Client: My target is a replication initiator A N-terminal domain-containing protein from Bacillota.

Target sequence: MQNNIFIPYKADTAVPPYLPFPRFLIPLALSNDAKVLYTLLFDRAGISKENGFIETDGTVRLYFTVQEAKEKLHRSRQVTTRAFQELERSGLIVRRKQGLGRPAVITLRIPAGKED

Starting design, an 87-residue minibinder: NKEEKEKEYLAQLKEFFKKVKKVKSLEELKEEVDKYAEVMIKYAEVAGMSPFIAIEVLTDQEFDEDESELADNLIKLMKEKIKEILQ

Predicted starting complex, target first:
């Protein structure tokens, strides 16, 4: 059972575990659920890269079911499905079907940066 | 061969999902899960994935947003039955 006691964050308090939320998400016209979902996928992509799930062109491929996403978001399946659709419509992810019974491959897209 | 077995199991699971979409109660859903859990396990084995992942993958493909409650119930019951069989 989760302990709900909270204490002040002090200068000597260890940083609690965190997810790598990309700053570029903040101004985008996406629901907060979609932004958190992207962050979960981005975190998974780091693991996938370390495990060599990389296509020949260097694109990191990852796998993430709607069921796992809804559990990690603590949201309904409906909300989670809409969050995936938001990310697809915005161009931030591509979900490539691999045929009946095979998991979809997800790839992430990031804003093109400007070099100084 | 392995590819033929995979297709056979998928055909059975396709029939399973047809029946699941016609159930009218949680009890009827459980009956269909009980009948097909072994097929789910066999499919997962030949497909090279955990049966707990296989049910999620197939459910993602078979159900749309309108069917979310049925999909959630199906996944829960199937995982419970798979655990029972594999213990």
């Amino acid at each position: 059972m989760q302990n709900n006691i909270f204490i002040p964050y002090k200068a000597d308090t260890a940083v609690p575990p965190y997810l790598p939320f990309p700053r570029f998400l903040i101004p985008l016209a996406l629901s907060n659920d979609a932004k958190v979902l992207y962050t979960l996928l981005f975190d998974r992509a780091g693991i996938s890269k370390e495990n060599g799930f990389i296509e020949t062109d260097g694109t990191v491929r990852l796998y993430f079911t709607v069921q796992e996403a809804k559990e990690k978001l603590h949201r309904s399946r409906q909300v989670t499905t809409r969050a995936f659709q938001e990310l697809e419509r915005s161009g931030l992810i591509v979900r490539r079907k691999q045929g009946l019974g095979r998991p979809a491959v997800i790839t992430l897209r990031i804003p093109a940066g400007k070099e100084d | 061969n392995k590819e033929e077995k995979e297709k056979e199991y998928l055909a059975q699971l396709k029939e399973f999902f047809k029946k699941v979409k016609k159930v009218k109660s949680l009890e009827e859903l459980k009956e269909e899960v009980d009948k097909y859990a072994e097929v789910m396990i066999k499919y997962a084995e030949v497909a090279g994935m955990s049966p707990f992942i296989a049910i999620e993958v197939l459910t993602d493909q078979e159900f749309d947003e309108d069917e979310s409650e049925l999909a959630d119930n199906l996944i829960k019951l199937m995982k419970e039955k798979i655990k029972e069989i594999l213990q």

How does the design sit on the target?

Consultant: The structures and outcomes here are all computed, so experiments might show something different. The binder's helix 3 lies at the centre of the interface. Its E56 hydrogen-bonds to target T65, while its D60 bonds to the backbone of target V66 and forms a salt bridge with target R77. Binder V57, L58 and Q61, with Y43 from helix 2, meet the target loop running from G99 to P103. Binder E65 pairs with target R82, and helix 4 rests against target Q67 and R77.

Client: Binder Q61 hydrogen-bonds to the backbone of target G99, G101 and R102 and leans on L100. What does Q61->D do?

Consultant: It ranks worse, so the starting sequence remains the working design. The model finds no reliable placement for this variant. Aspartate is shorter and lacks glutamine's amide donor, so it probably cannot reproduce those backbone bonds.

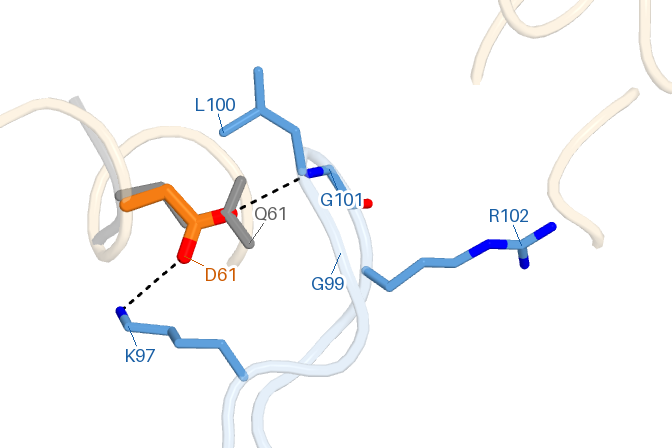
Q61->D, with the old side chain in gray, the new one in orange, and target K97, G99, L100, G101 and R102 in blue. These views use one predicted model apiece and draw its polar contacts as dashes; the text goes by what most predictions agree on, which may be fewer bonds.

Client: I53, on the binder's helix 3, has no consistent contact with the target. How about I53->Y?

Consultant: That variant is predicted to bind more tightly and becomes the working design. Y53 lies against target T65 and P103, although binder L58 loses contact with target G101. The larger ring likely covers surface that isoleucine cannot reach.

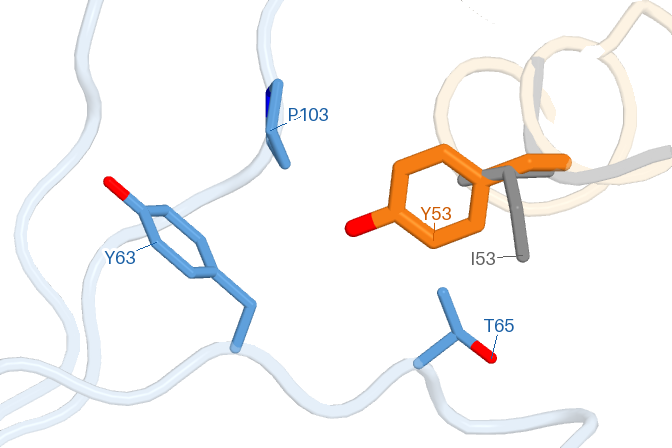
I53->Y beside target Y63, T65 and P103.

Client: On helix 4, binder K79 only grazes target Q67. What happens with K79->R?

Consultant: It comes out ahead in the prediction and is kept. R79 forms a salt bridge with target E71, perhaps because arginine reaches farther and spreads its charge over a broader group. Binder E56 also ends up near E71, a pairing of like charges that is apparently tolerated.

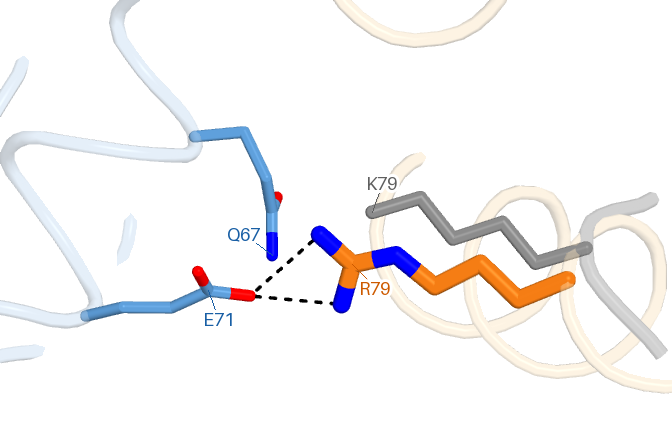
K79->R with target Q67 and E71.

Client: Binder E62, on helix 3, makes marginal contact with target L100. And E62->F?

Consultant: By the model, this variant is more likely to bind, so F62 joins the working design. The ring settles against L100, and binder L58 regains target G101. A nonpolar ring plausibly suits a leucine neighbour better than a charged carboxylate does.

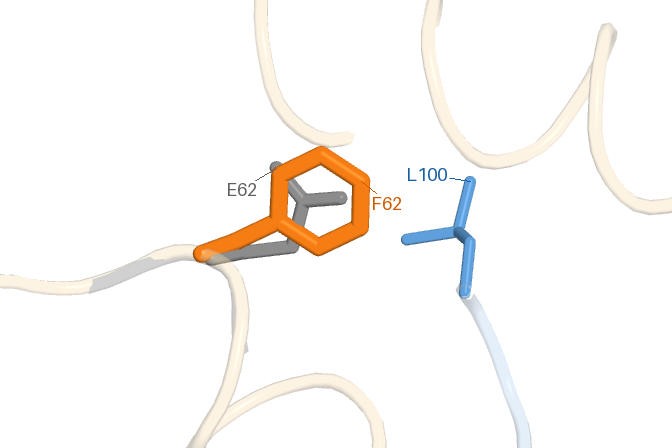
E62->F next to target L100.

Client: K14, on the binder's helix 1, also touches target L100. How does K14->Q fare?

Consultant: The replacement is predicted to be neutral and is not adopted. Q14 touches L100 too, which suggests that the contact relies on the side chain's carbon stem more than its charge.

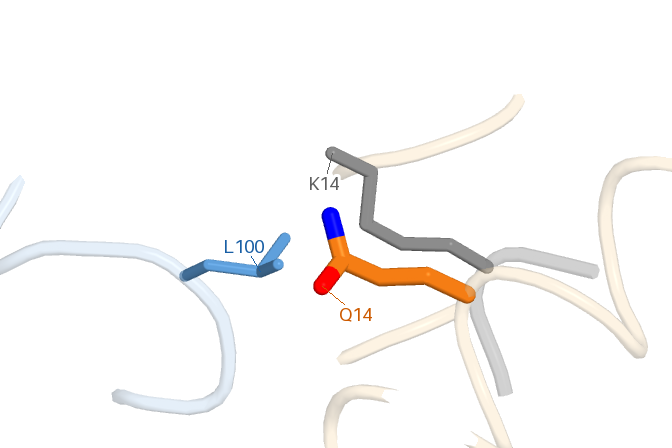
K14->Q next to target L100.

Client: What about N1->S, at the binder's tip, where asparagine has no lasting target contact?

Consultant: It ranks about the same, and the working design keeps N1. Serine does not engage the target either, as one might expect so far from the interface.

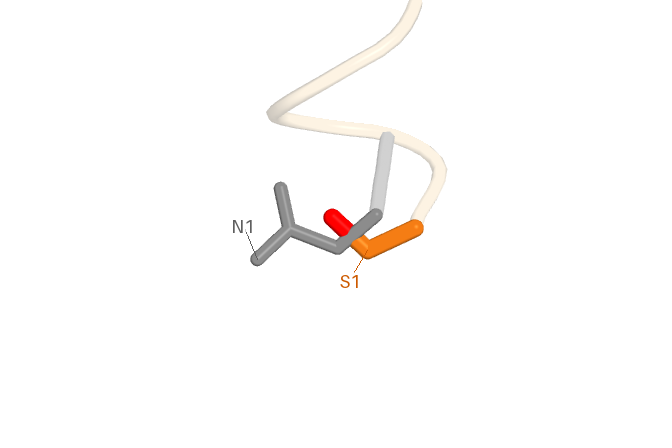
N1->S, with no target residue near enough to draw.

Client: Consider A47->L/E65->D. Binder A47, on helix 2, has no regular target contact. Binder E65, in a loop, lies against target Q78 and R82 and forms a salt bridge with the latter.

Consultant: The pair comes out behind in the prediction and is dropped. L47 reaches target R102. D65 keeps Q78 and hydrogen-bonds to target T81, but loses R82. Among other shifts, binder Q61 loses its bond to target G99, and binder D60 gains one to the backbone of target Q67. The shorter acid may fall short of R82, but neither replacement can be blamed alone.

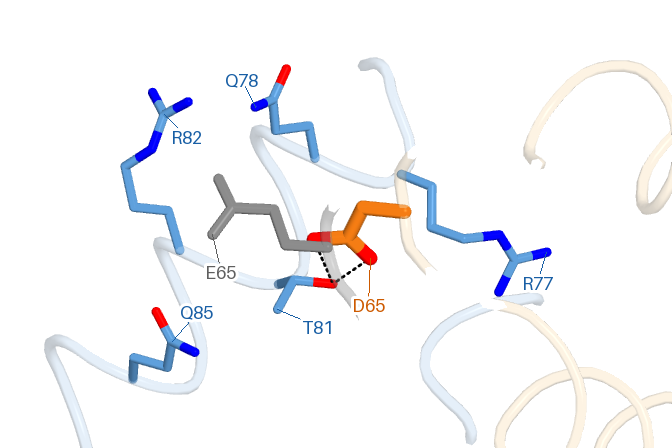
E65->D among target R77, Q78, T81, R82 and Q85.

Client: Binder A71, on helix 4, sits against target R77. What does A71->W give?

Consultant: A variant predicted to bind more weakly, so alanine stays. W71 still meets R77, but binder S68 no longer does, and contacts from binder E65 to target R82 and binder L58 to target G101 fall away. The bulky indole may push its neighbours off the surface.

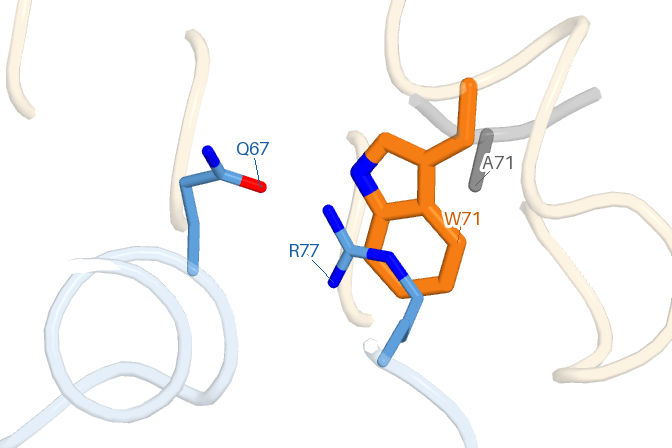
A71->W with target Q67 and R77.

Client: M49, in a binder loop, just brushes target G101 and P103. How about M49->L?

Consultant: It ranks worse and is set aside. L49 brushes the same residues, and the only other difference is that binder E56 is no longer close to target E71. The contacts don't explain this result.

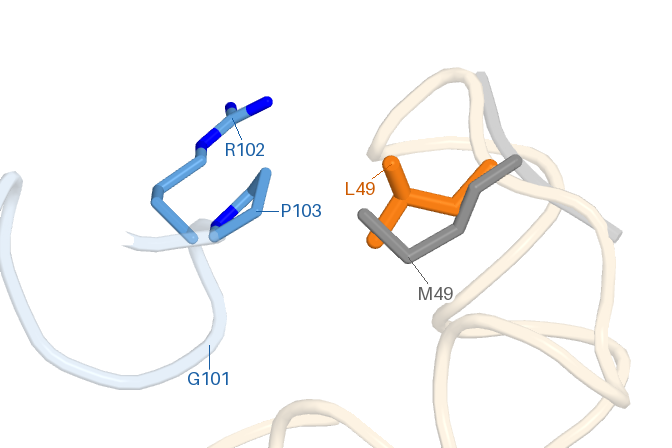
M49->L near target G101, R102 and P103.

Client: In the working design, V57 on helix 3 nestles against target G101, R102 and P103. What comes of V57->Q?

Consultant: That replacement is predicted to be deleterious, and valine remains. Q57 keeps P103 and hydrogen-bonds to the G101 backbone, but binder Q61 loses its bond to target G99. A longer side chain seems to disturb the fit of this loop, even while making a bond of its own.

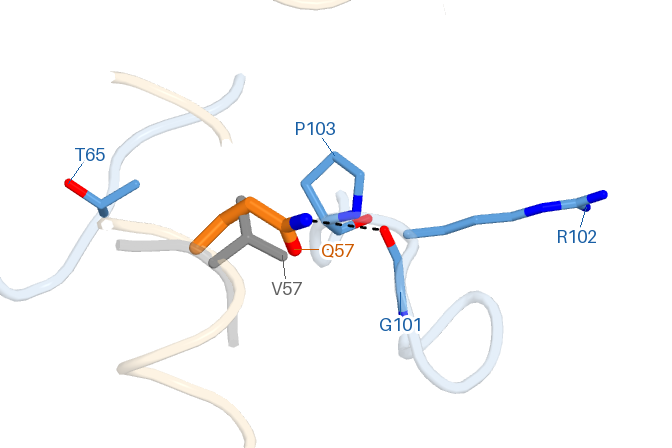
V57->Q with target T65, G101, R102 and P103.

Client: Binder D60, on helix 3, now contacts target T65 and V66 and bonds to the V66 backbone. What about D60->W?

Consultant: It ranks far worse and is not kept. The model cannot place the binder with confidence. Tryptophan removes the carboxylate that presumably accepts the backbone hydrogen bond, and adds considerable bulk.

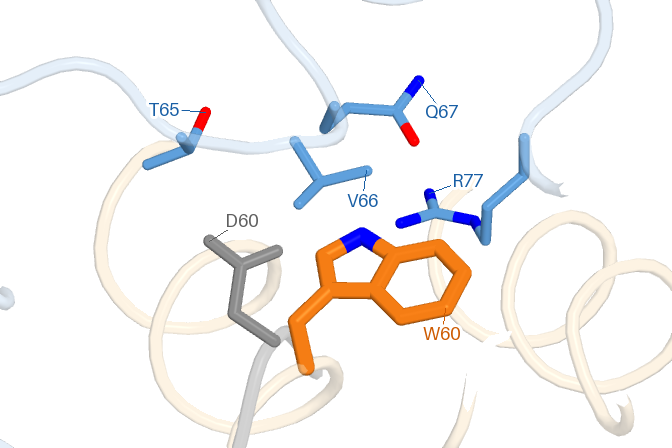
D60->W laid onto the working design's pose, with target T65, V66, Q67 and R77.

Client: And D60->H, replacing that same aspartate against target T65 and V66?

Consultant: This variant is far less likely to bind, by the model, so D60 stays. Again no dependable pose emerges. Histidine can form hydrogen bonds, but its ring probably cannot stand in for a compact, negatively charged group.

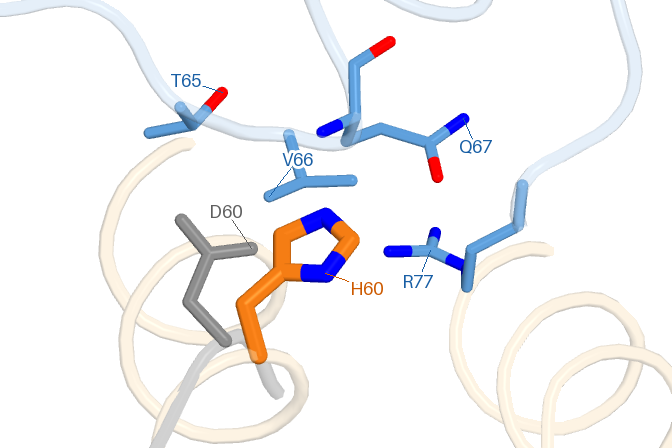
D60->H overlaid on the working design's pose, with target T65, V66, Q67 and R77.

Client: Back at binder V57, which touches target G101, R102 and P103, what does V57->F do?

Consultant: It comes out far behind in the prediction and is discarded. F57 touches the same residues, but binder L10, L58 and D60 lose their contacts with target L100, G101 and T65, respectively. Taken with the glutamine variant, this suggests a space that suits valine and little that is larger.

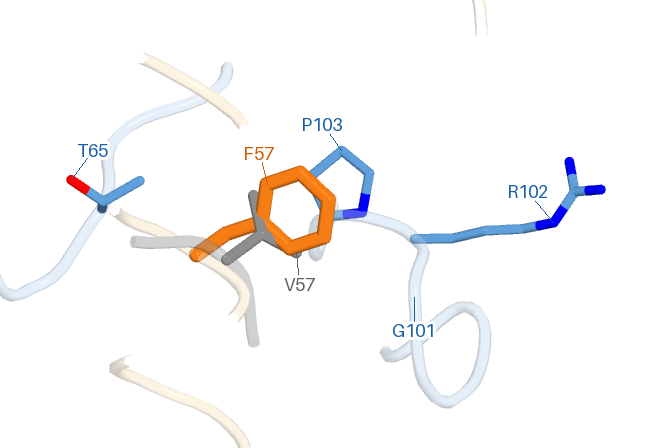
V57->F with target T65, G101, R102 and P103.

Client: Binder S68, on helix 4, rests on target R77. How does S68->Y turn out?

Consultant: The model predicts weaker binding, so serine is retained. Y68 still rests on R77, while binder E65 no longer lies against target R82. As at position 71, a large ring may crowd this edge of the interface.

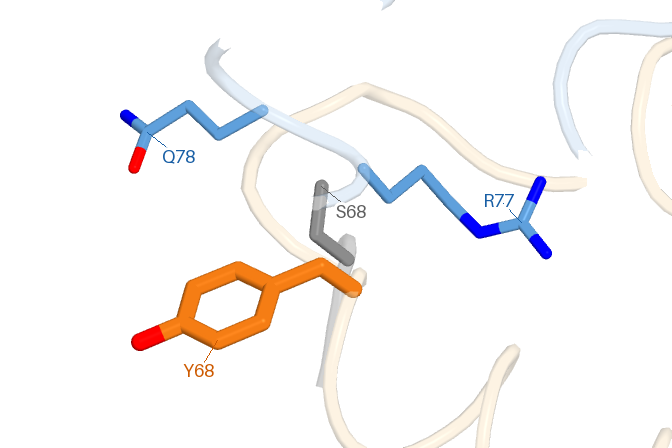
S68->Y beside target R77 and Q78.

Client: Consider Y43->F/T59->M. Binder Y43, on helix 2, touches target G101 and bonds to its backbone. Binder T59, on helix 3, only skims target R77.

Consultant: Together they are predicted to be beneficial, and both enter the working design. F43 stays against G101 without the hydrogen bond, and M59 skims target Q67 and R77. Binder S68 trades R77 for a bond to the backbone of target Q78, binder D72 loses its salt bridge with R77, and binder L58 leaves G101. These contacts offer no clear explanation. Methionine generally suits a helix better than threonine, which might help, but the credit cannot be divided.

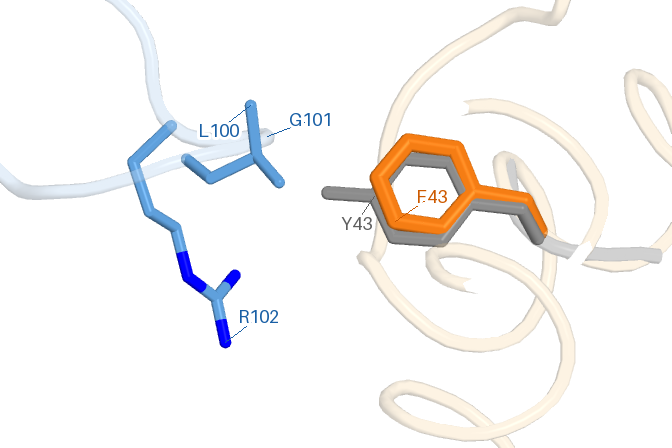
Y43->F near target L100, G101 and R102.

Client: Binder E56, on helix 3, bonds to target T65 and touches Q67, with target E71's like charge nearby. What happens with E56->I?

Consultant: The variant ranks far worse, and glutamate stays. No trustworthy arrangement of the complex is found. Isoleucine's side chain cannot hydrogen-bond to T65, a loss that likely outweighs any relief from charge repulsion.

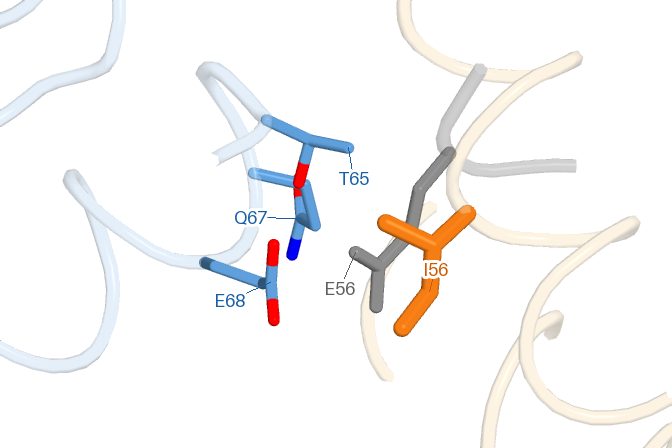
E56->I with target T65, Q67 and E68.

Client: V33, on the binder's helix 2, makes no persistent target contact. What about V33->A?

Consultant: By the model it is less likely to bind, so it is left out. A33 also stays clear of the target, and binder S68 regains target R77, which hardly accounts for the outcome. The smaller side chain may loosen the binder's own packing.

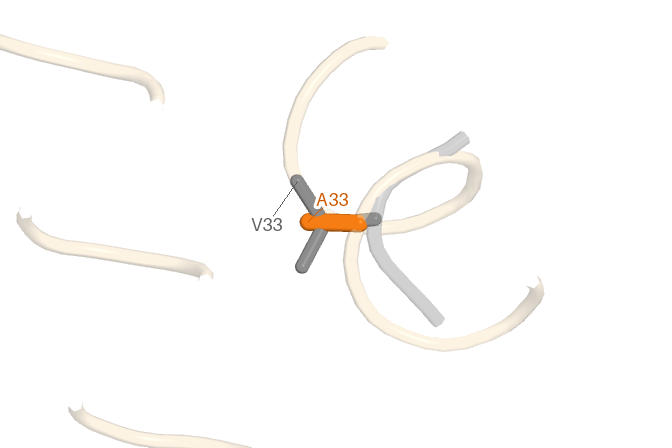
V33->A, with no target residue close enough to show.

Client: Binder D60 still touches target T65 and V66 and bonds to the V66 backbone, and now has its salt bridge with target R77 again. How does D60->I fare?

Consultant: It is predicted to bind far more weakly and is rejected. The model settles on no convincing pose. Like tryptophan and histidine, isoleucine lacks the carboxylate, which points to aspartate's chemistry mattering as well as its size.

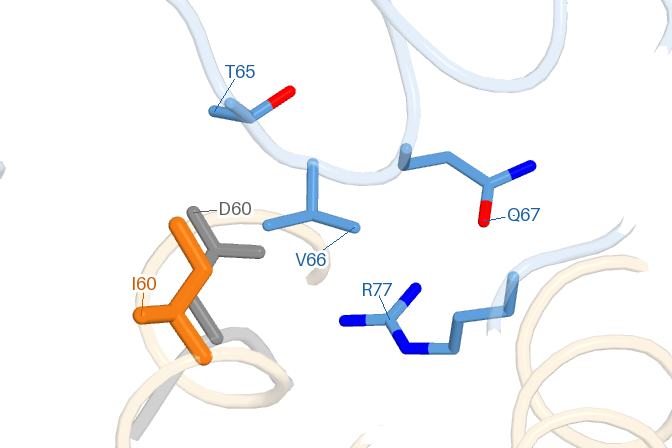
D60->I superimposed on the working design's pose, with target T65, V66, Q67 and R77.

Client: Which design is best overall?

Consultant: The one carrying Y43->F/I53->Y/T59->M/E62->F/K79->R. It ranks far better than the start, and its interface is predicted with confidence.

Final sequence: NKEEKEKEYLAQLKEFFKKVKKVKSLEELKEEVDKYAEVMIKFAEVAGMSPFYAIEVLMDQFFDEDESELADNLIKLMREKIKEILQ

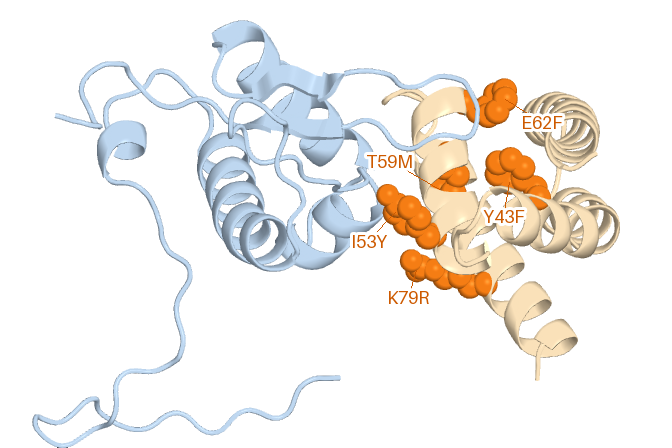
The whole final complex, with the target in pale blue, the binder in pale orange, and side chains that differ from the start as orange spheres.

Client: So what does this target want from a binder?

Consultant: The predictions favor a set of polar anchors on the binder's helix 3: glutamate at 56 for target T65, aspartate at 60 for the target's V66 backbone and R77, and glutamine at 61 for the backbone of target G99, G101 and R102. Among them, binder position 57 does best with a compact valine.

Around that centre, they favor side chains that reach underused surface: tyrosine at 53 against target T65 and P103, phenylalanine at 62 against target L100, and arginine at 79 opposite target E71. Binder F43 and M59 are supported only as a pair. Binder E65 keeps its salt bridge with target R82, though no variant isolates its value.

The predictions argue against replacing the polar anchors, enlarging position 57, or putting big rings at 68 and 71 beside target R77. They also favor keeping binder V33 and M49, so a residue with little target contact is not necessarily free to change.